Designing a minibinder against a CMP/dCMP-type deaminase domain-containing protein

The surface covered by the binder consisted of a helical face of this deaminase domain-containing protein and the strand and loop residues beside it. The 92-residue binder met it mainly through its first helix. All structures and changes in binding described here were computed, and none was measured.

Target sequence: MRYLSGSEEKKALEYLTKVTQIALSSTCERSRCGSIIVQNDEIIGSGFNSPPQNKEESRRCSDPKESYHKKVKDTTCCVHAEQRAIIDALRNNSNQLSSSRLYFIRVDEDGIPLHAGKPYCTICSKMALDVGIEEFVLWHEDGICVYDTNEYNTLSFQYSE

Starting binder sequence: NKEKRIKKLEKVLKIYLYFILYYFKRESGDDEDYAEAKEKVLEEIIEALKKGEKDFEIEIKIPGDDGKYLVLDIKVSLKDGKFDIEYEIKEQ

Co-folded model of the target and the binder:
């Protein structure tokens, strides 16, 4: 991993500005997120997290988690912003996914961008690996950090407080 | 309708200004909270939008060391409901 500075940081902040605007469309009640995928200075895919198909009738945030059988995996109802960005890029720009860079941002209830914590999303990073996304960008409190997607995946399996 | 459109644009502008001033603080190496500068820039942009301007430039000079200034130059363009905001930091 490496932290950005100078012109690289400025460019990444311009992308974080755009992905923050995308995150404003999220209907997630817990964590409003946005993601974009960039190749050759072009956004090739974008997404925000919400219930499947952006349909409120698919929302399950109020379901008691204990009502699910233990074989039910991933009891969150929202499709992740990263997953949607990948799906969007596959639909519209699939030939540009290899060696691309993914940006992620979360906003609070007022739409103010939030710093990211450590890598934790194993499913997002597995999908990113399979489509050839080379880098994952997080905005930490110390600055903008670029991870190799392999490194992000390893760290996400090693997540701990 | 015009007020609602300006309120939507204001939300987007706050995001742009947040990241522009974040970068400015890091580039300057300064711990200053630029809250007054943020409010002034936001007000100037909103007033220009209320007048119907769609292309304009804002320049902010901040005193630095040894009588020099850090200059934040912001060029705002609004086309088809989308902002194109460019900015540059110079020392004078």
């Amino acid at each position: 991993m490496r932290y950005l500075s100078g012109s690289e940081e400025k460019k990444a902040l311009e992308y974080l500005t755009k992905v923050t605007q995308i995150a404003l469309s999220s209907t997630c009640e817990r964590s409003r997120c946005g993601s974009i995928i960039v190749q050759n200075d072009e956004i090739i895919g974008s997404g925000f997290n919400s219930p499947p198909q952006n349909k409120e009738e698919s929302r399950r945030c109020s379901d008691p988690k204990e009502s699910y059988h233990k074989k039910v995996k991933d009891t969150t109802c929202c499709v992740h912003a990263e997953q949607r960005a990948i799906i969007d890029a596959l639909r519209n720009n699939s030939n540009q996914l290899s060696s691309s860079r993914l940006y992620f941002i979360r906003v609070d209830e007022d739409g103010i961008p939030l710093h990211a914590g450590k890598p934790y999303c194993t499913i997002c990073s597995k999908m990113a690996l399979d489509v050839g996304i080379e880098e994952f960008v997080l905005w930490h409190e110390d600055g903008i950090c670029v991870y190799d997607t392999n490194e992000y995946n390893t760290l996400s399996f090693q997540y701990s407080e | 309708n015009k007020e609602k459109r300006i309120k939507k644009l204001e939300k987007v502008l706050k995001i742009y200004l947040y990241f522009i001033l974040y970068y400015f603080k890091r580039e300057s190496g300064d711990d200053e909270d630029y809250a007054e500068a943020k409010e002034k820039v936001l007000e100037e942009i909103i007033e220009a939008l209320k007048k119907g301007e769609k292309d304009f430039e804002i320049e902010i000079k901040i005193p630095g060391d040894d009588g020099k200034y850090l200059v934040l130059d912001i060029k705002v363009s609004l086309k088809d409901g989308k902002f194109d905001i460019e900015y540059e930091i110079k020392e004078q």

The first mutant combined Y16F and R26N, and the binder was expected to bind far less tightly. No reliable complex emerged from the modelling. Binder Y16 had rested against target T17, and binder R26 had formed a salt bridge with target E9. Asparagine is short and neutral, so losing that charge pair was a plausible cause, though Y16F may have contributed.

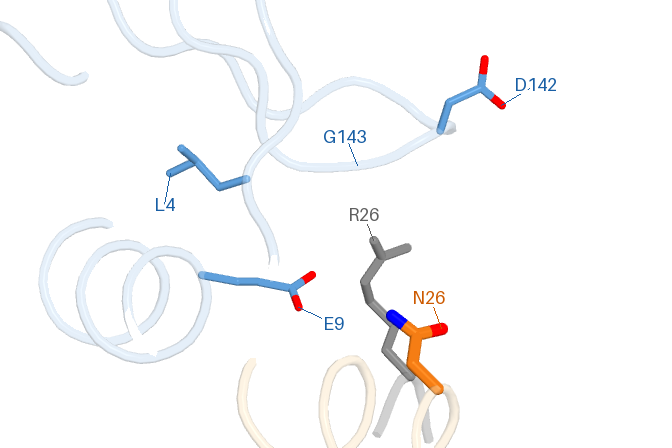
R26N near target L4, E9 and D142, with the old side chain gray, the new one orange and target residues blue. Only one of the repeated predictions is pictured each time, with dashes for its possible hydrogen bonds; some don't hold up in repeat predictions, and the text doesn't count them.

The Y18T, F19M and Y87W variant was thought to be less able to bind. Binder T18 kept target P113 but no longer reached W139, while M19 and W87 retained their predecessors' partners. Binder Y22 moved its hydrogen bond from target W139 to E9 and gained contact with H115. Reduced aromatic contact around the target's W139 may have mattered.

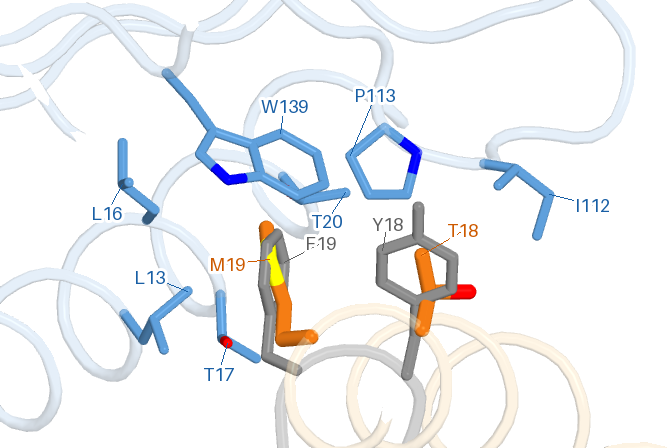
F19M and Y18T near target L13, P113 and W139.

Y16H with F19Y gave a likely better binder than the starting design. Binder H16 stayed against target T17 and added a hydrogen bond to Q21. Binder Y19 kept the ring's contacts with target L13, L16, T17, P113 and W139, and gained a hydrogen bond to T20. Tyrosine seemed well suited to this greasy patch with a polar edge. Nearby, binder Y18 formed a hydrogen bond to target W139, and binder Y22 switched its own from there to target E9. Both substitutions were carried forward.

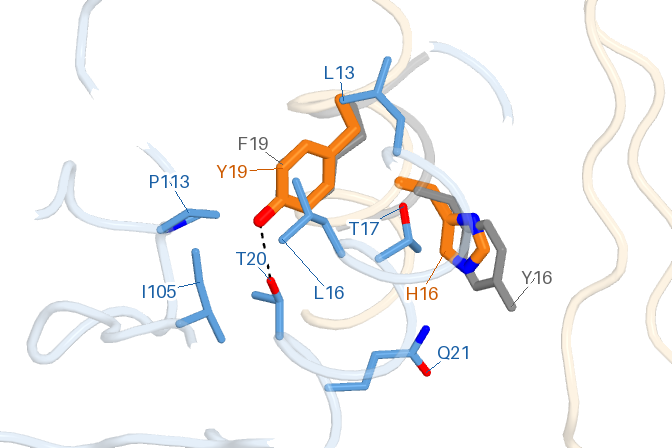
F19Y and Y16H near target L13, T17, T20 and Q21.

With Y19L and Y87L, the binder was expected to bind far less tightly than the best design so far, and it could not be placed reliably. Binder Y19 had filled the middle of the interface, and Y87, on the third strand, had lain against target K10. Leucine lacks both the flat ring and the hydroxyl, so either site could have suffered.

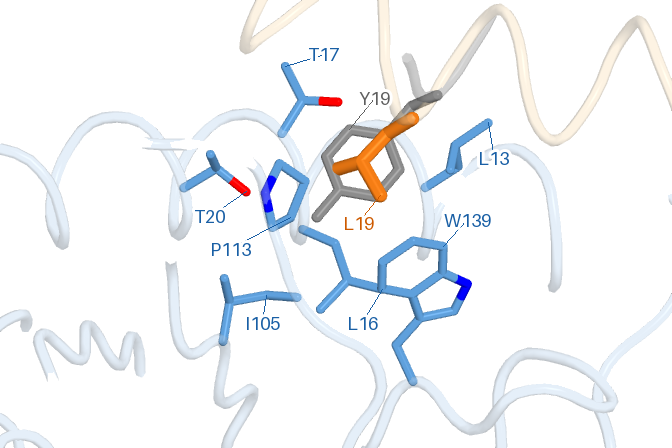
Y19L near target L13, T20, P113 and W139.

The Y22V, Y23D and R26H mutant was thought to be much less able to bind, and its position on the target was uncertain. Binder Y22 had covered target L13 and W139, and binder Y23 had covered target K10 and L13. Smaller side chains probably exposed this patch, while removing the arginine and adding an aspartate made the helix a poorer electrostatic match for target E9.

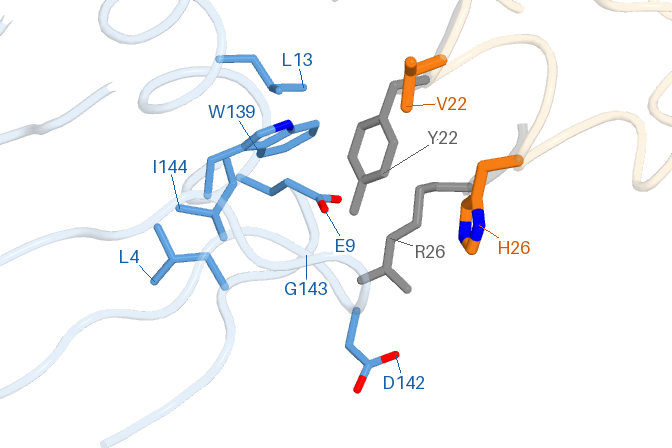
Y22V and R26H, laid onto the earlier design's pose, near target E9, L13 and W139.

I15V with Y19F made a likely far poorer binder than the best design so far. Binder I15 had spanned target T17, T20, Q21 and L24; the shorter valine lost T17 and Q21 and touched G111. Binder F19 lost target T17 and T20, including the hydrogen bond, and met I105. Binder V12 also left target Q21, and binder H16 left target T17. Together these changes suggested a looser fit along the target helix.

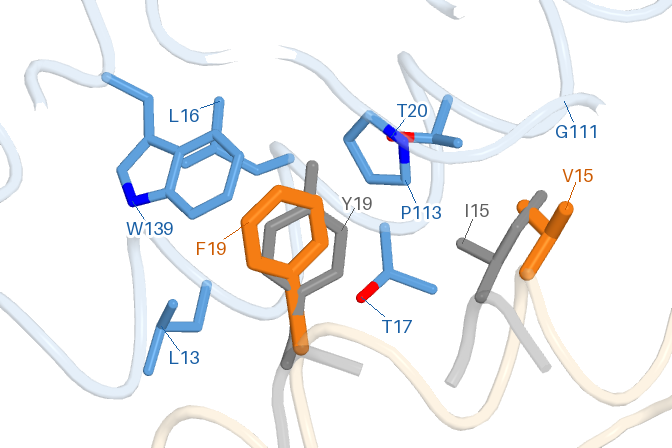
Y19F and I15V near target T17, T20, G111 and P113.

With K14R, Y18T and E59Q, the binder was expected to bind more tightly. Binder R14 reached target I112, where lysine had made no lasting contact. Binder T18 kept target P113 but gave up I112 and W139, and Q59 stayed off the interface. Binder Y22 gained target H115, and binder R26 formed a hydrogen bond to the backbone of target D142. These gains on the target's loops may have outweighed the lost hydrogen bonds of binder H16, T18 and Y22, and the approach of binder E27 to the like-charged target E9. Y18T had also appeared in a poorer mutant, so its own effect remained unclear. All three substitutions were carried forward.

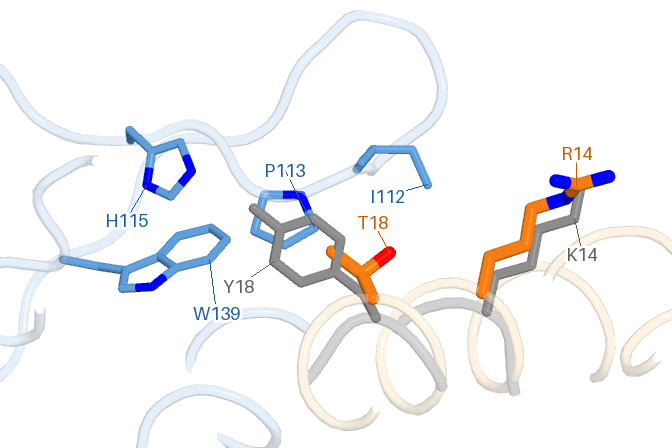
Y18T and K14R near target I112, P113, H115 and W139.

The K11R, Y23F and F83L variant was thought to be about as able to bind as the best design so far, and was not kept. Binder R11 reached target L24, while L83 made no lasting target contact. Binder F23 retained target E9, K10 and L13 and added G6, and binder R26 gained a hydrogen bond to the backbone of target L4. The extra contacts brought no predicted advantage.

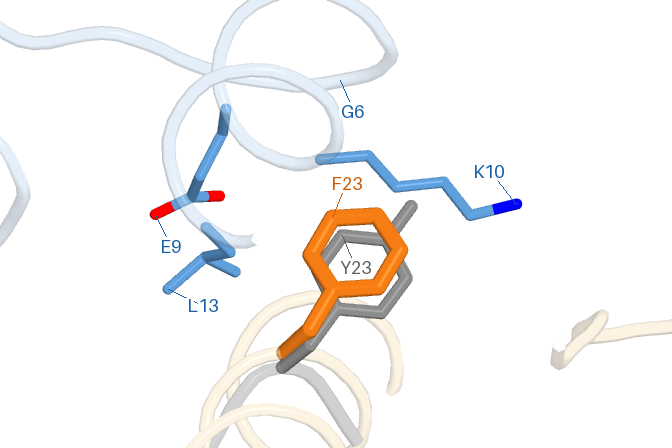
Y23F near target G6, E9, K10 and L13.

Y19F, E43N and Y87W together yielded a likely poorer binder. Binder F19 kept most of the tyrosine's partners but lost the contact and hydrogen bond with target T20. Binder W87 held target K10 as before, including a backbone hydrogen bond, and position 43 lay away from the interface. The missing hydroxyl at 19 was the most visible explanation.

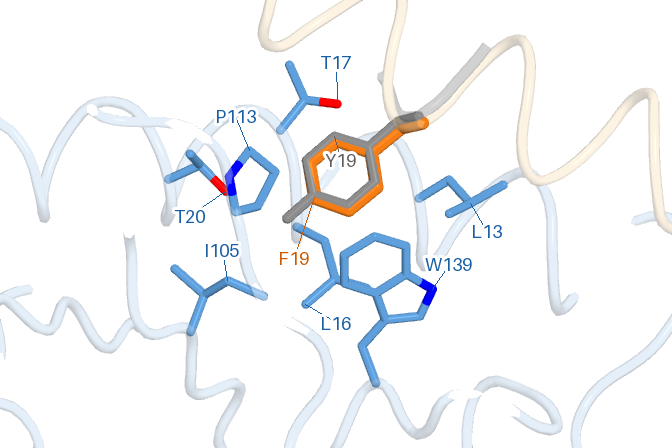
Y19F near target L13, T20, P113 and W139.

With Y19F, E36K and Y87W, the binder was again expected to bind less tightly. Binder K36 had no lasting target contact, W87 preserved the contacts with target K10, and F19 again lost target T20. The repetition supported a role for the hydroxyl, although both mutants also carried Y87W, which could have shared the cost.

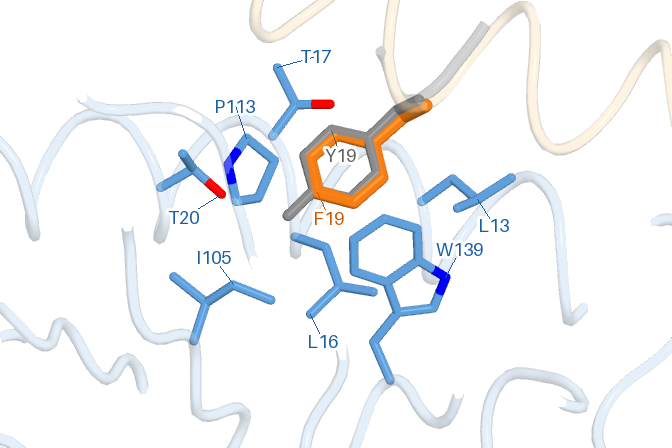
Y19F near target L16, T17, T20 and P113.

The I15H, H16K and Y19M mutant was thought to be far less able to bind, and no dependable arrangement was found for it. All three of the original binder side chains had touched target T17, and those at 15 and 19 had also met target T20. A polar ring replacing isoleucine and flexible chains replacing rings probably spoiled this close fit.

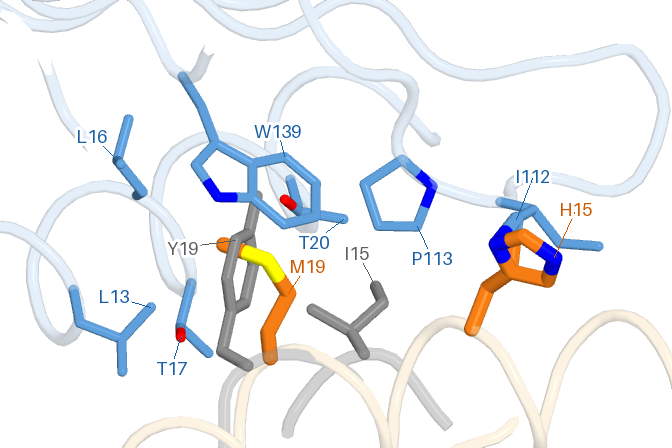
Y19M and I15H near target T17, T20, P113 and W139.

I62Y with D66S produced a binder likely on par with the best design so far, and neither was kept. These positions, in the binder's first strand and a loop, had no lasting target contact before or after, which fitted the unchanged prediction.

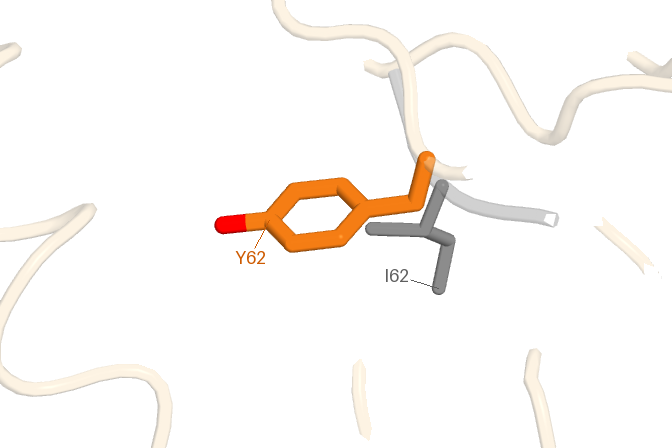
I62Y, with no target residue close enough to be drawn.

With Y23F and I45L, the binder was expected to bind far less tightly. Binder F23 kept target E9 and L13 but lost K10. Binder Y22 slipped off target L13, and binder R26 lost its hydrogen bond to target D142, though binder E27 also drew away from target E9. Since Y23F had been tolerated earlier, the missing hydroxyl alone seemed insufficient to explain this. I45L, in the second helix and off the interface, might have disturbed the binder's own packing, but the contacts could not settle that.

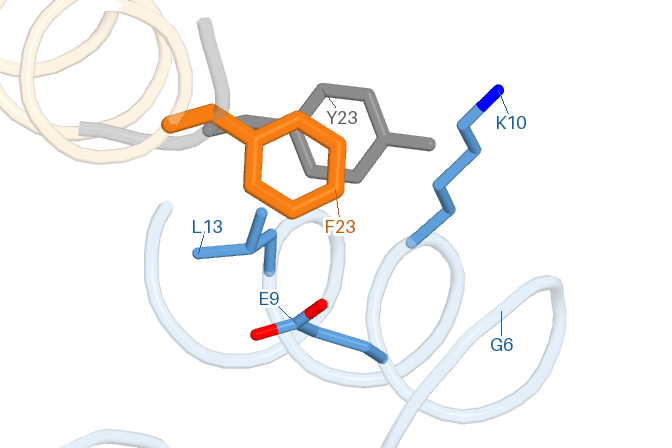
Y23F near target G6, E9, K10 and L13.

The Y19L, Y22M and Y23W variant was thought to be much less able to bind, and the modelling gave no trustworthy complex. The binder's three tyrosines had surrounded target L13, with Y19 and Y22 also meeting target W139. Removing two rings and enlarging the third probably broke up that cluster.

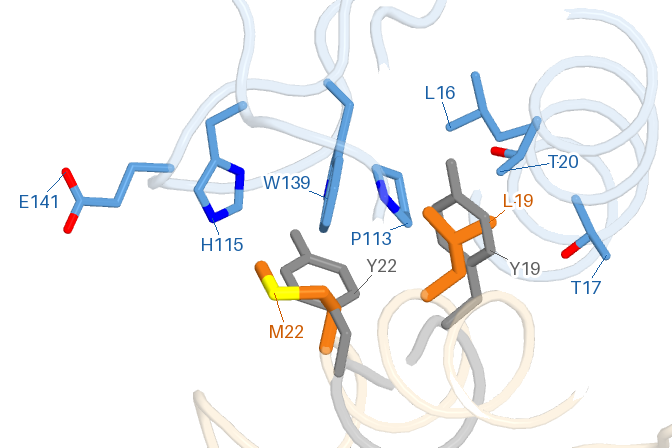
Y19L and Y22M near target T20, P113, H115 and W139.

I15H, Y22F and Y23F left a likely far poorer binder, again with no reliable placement. The phenylalanines preserved the rings that had covered target L13, whereas histidine put a polar, differently shaped group where binder I15 had met target T20 and L24. I15H had featured in another large predicted loss, making it a suspect, but it was never tried alone.

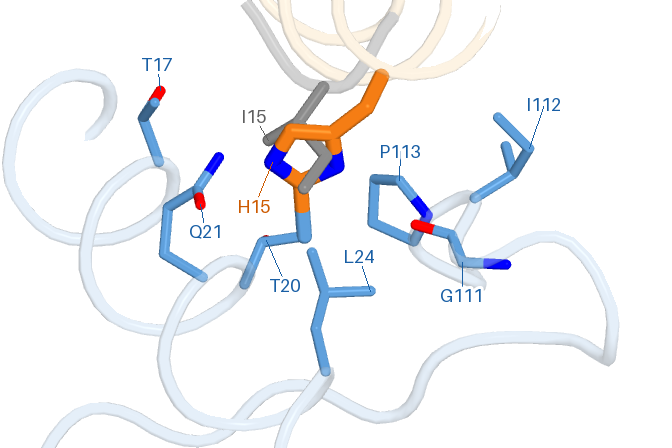
I15H near target T17, T20, Q21 and L24.

The best design overall carried K14R, Y16H, Y18T, F19Y and E59Q. It was predicted to bind better than the starting design, with a confidently modelled interface.

Final binder sequence: NKEKRIKKLEKVLRIHLTYILYYFKRESGDDEDYAEAKEKVLEEIIEALKKGEKDFEIQIKIPGDDGKYLVLDIKVSLKDGKFDIEYEIKEQ

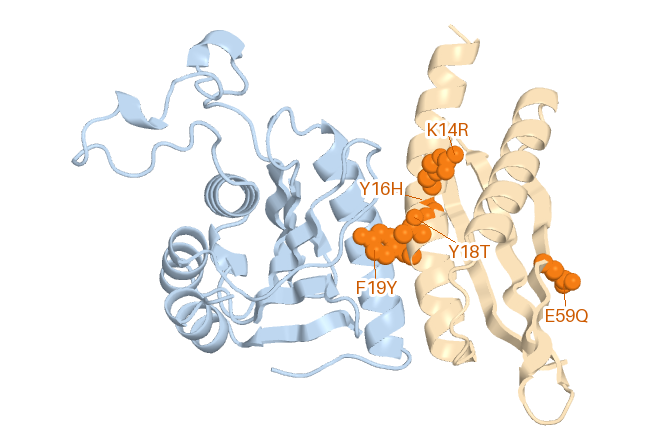
The final complex, with the target pale blue, the binder pale orange and side chains that differ from the start as orange spheres.

The predictions favored a binder helix with tyrosine at 19, covering target L13, L16, P113 and W139 and hydrogen bonding to T20. They also favored isoleucine at binder position 15, fitted against target T17, T20, Q21 and L24, and tyrosines at 22 and 23 around target L13, although phenylalanine at 23 was tolerated in one setting. Binder R26 supplied a positive partner for target E9 and a hydrogen bond to the D142 backbone. At the edges, the favored design set R14 against target I112, H16 against T17, T18 against P113 and Y87 against K10.

Because substitutions always came in groups, these preferences remained inferences. The predictions argued against combinations that shrank binder I15 or made it polar, stripped the hydroxyl or ring from Y19, removed the rings at 22 and 23, or took the charge from R26.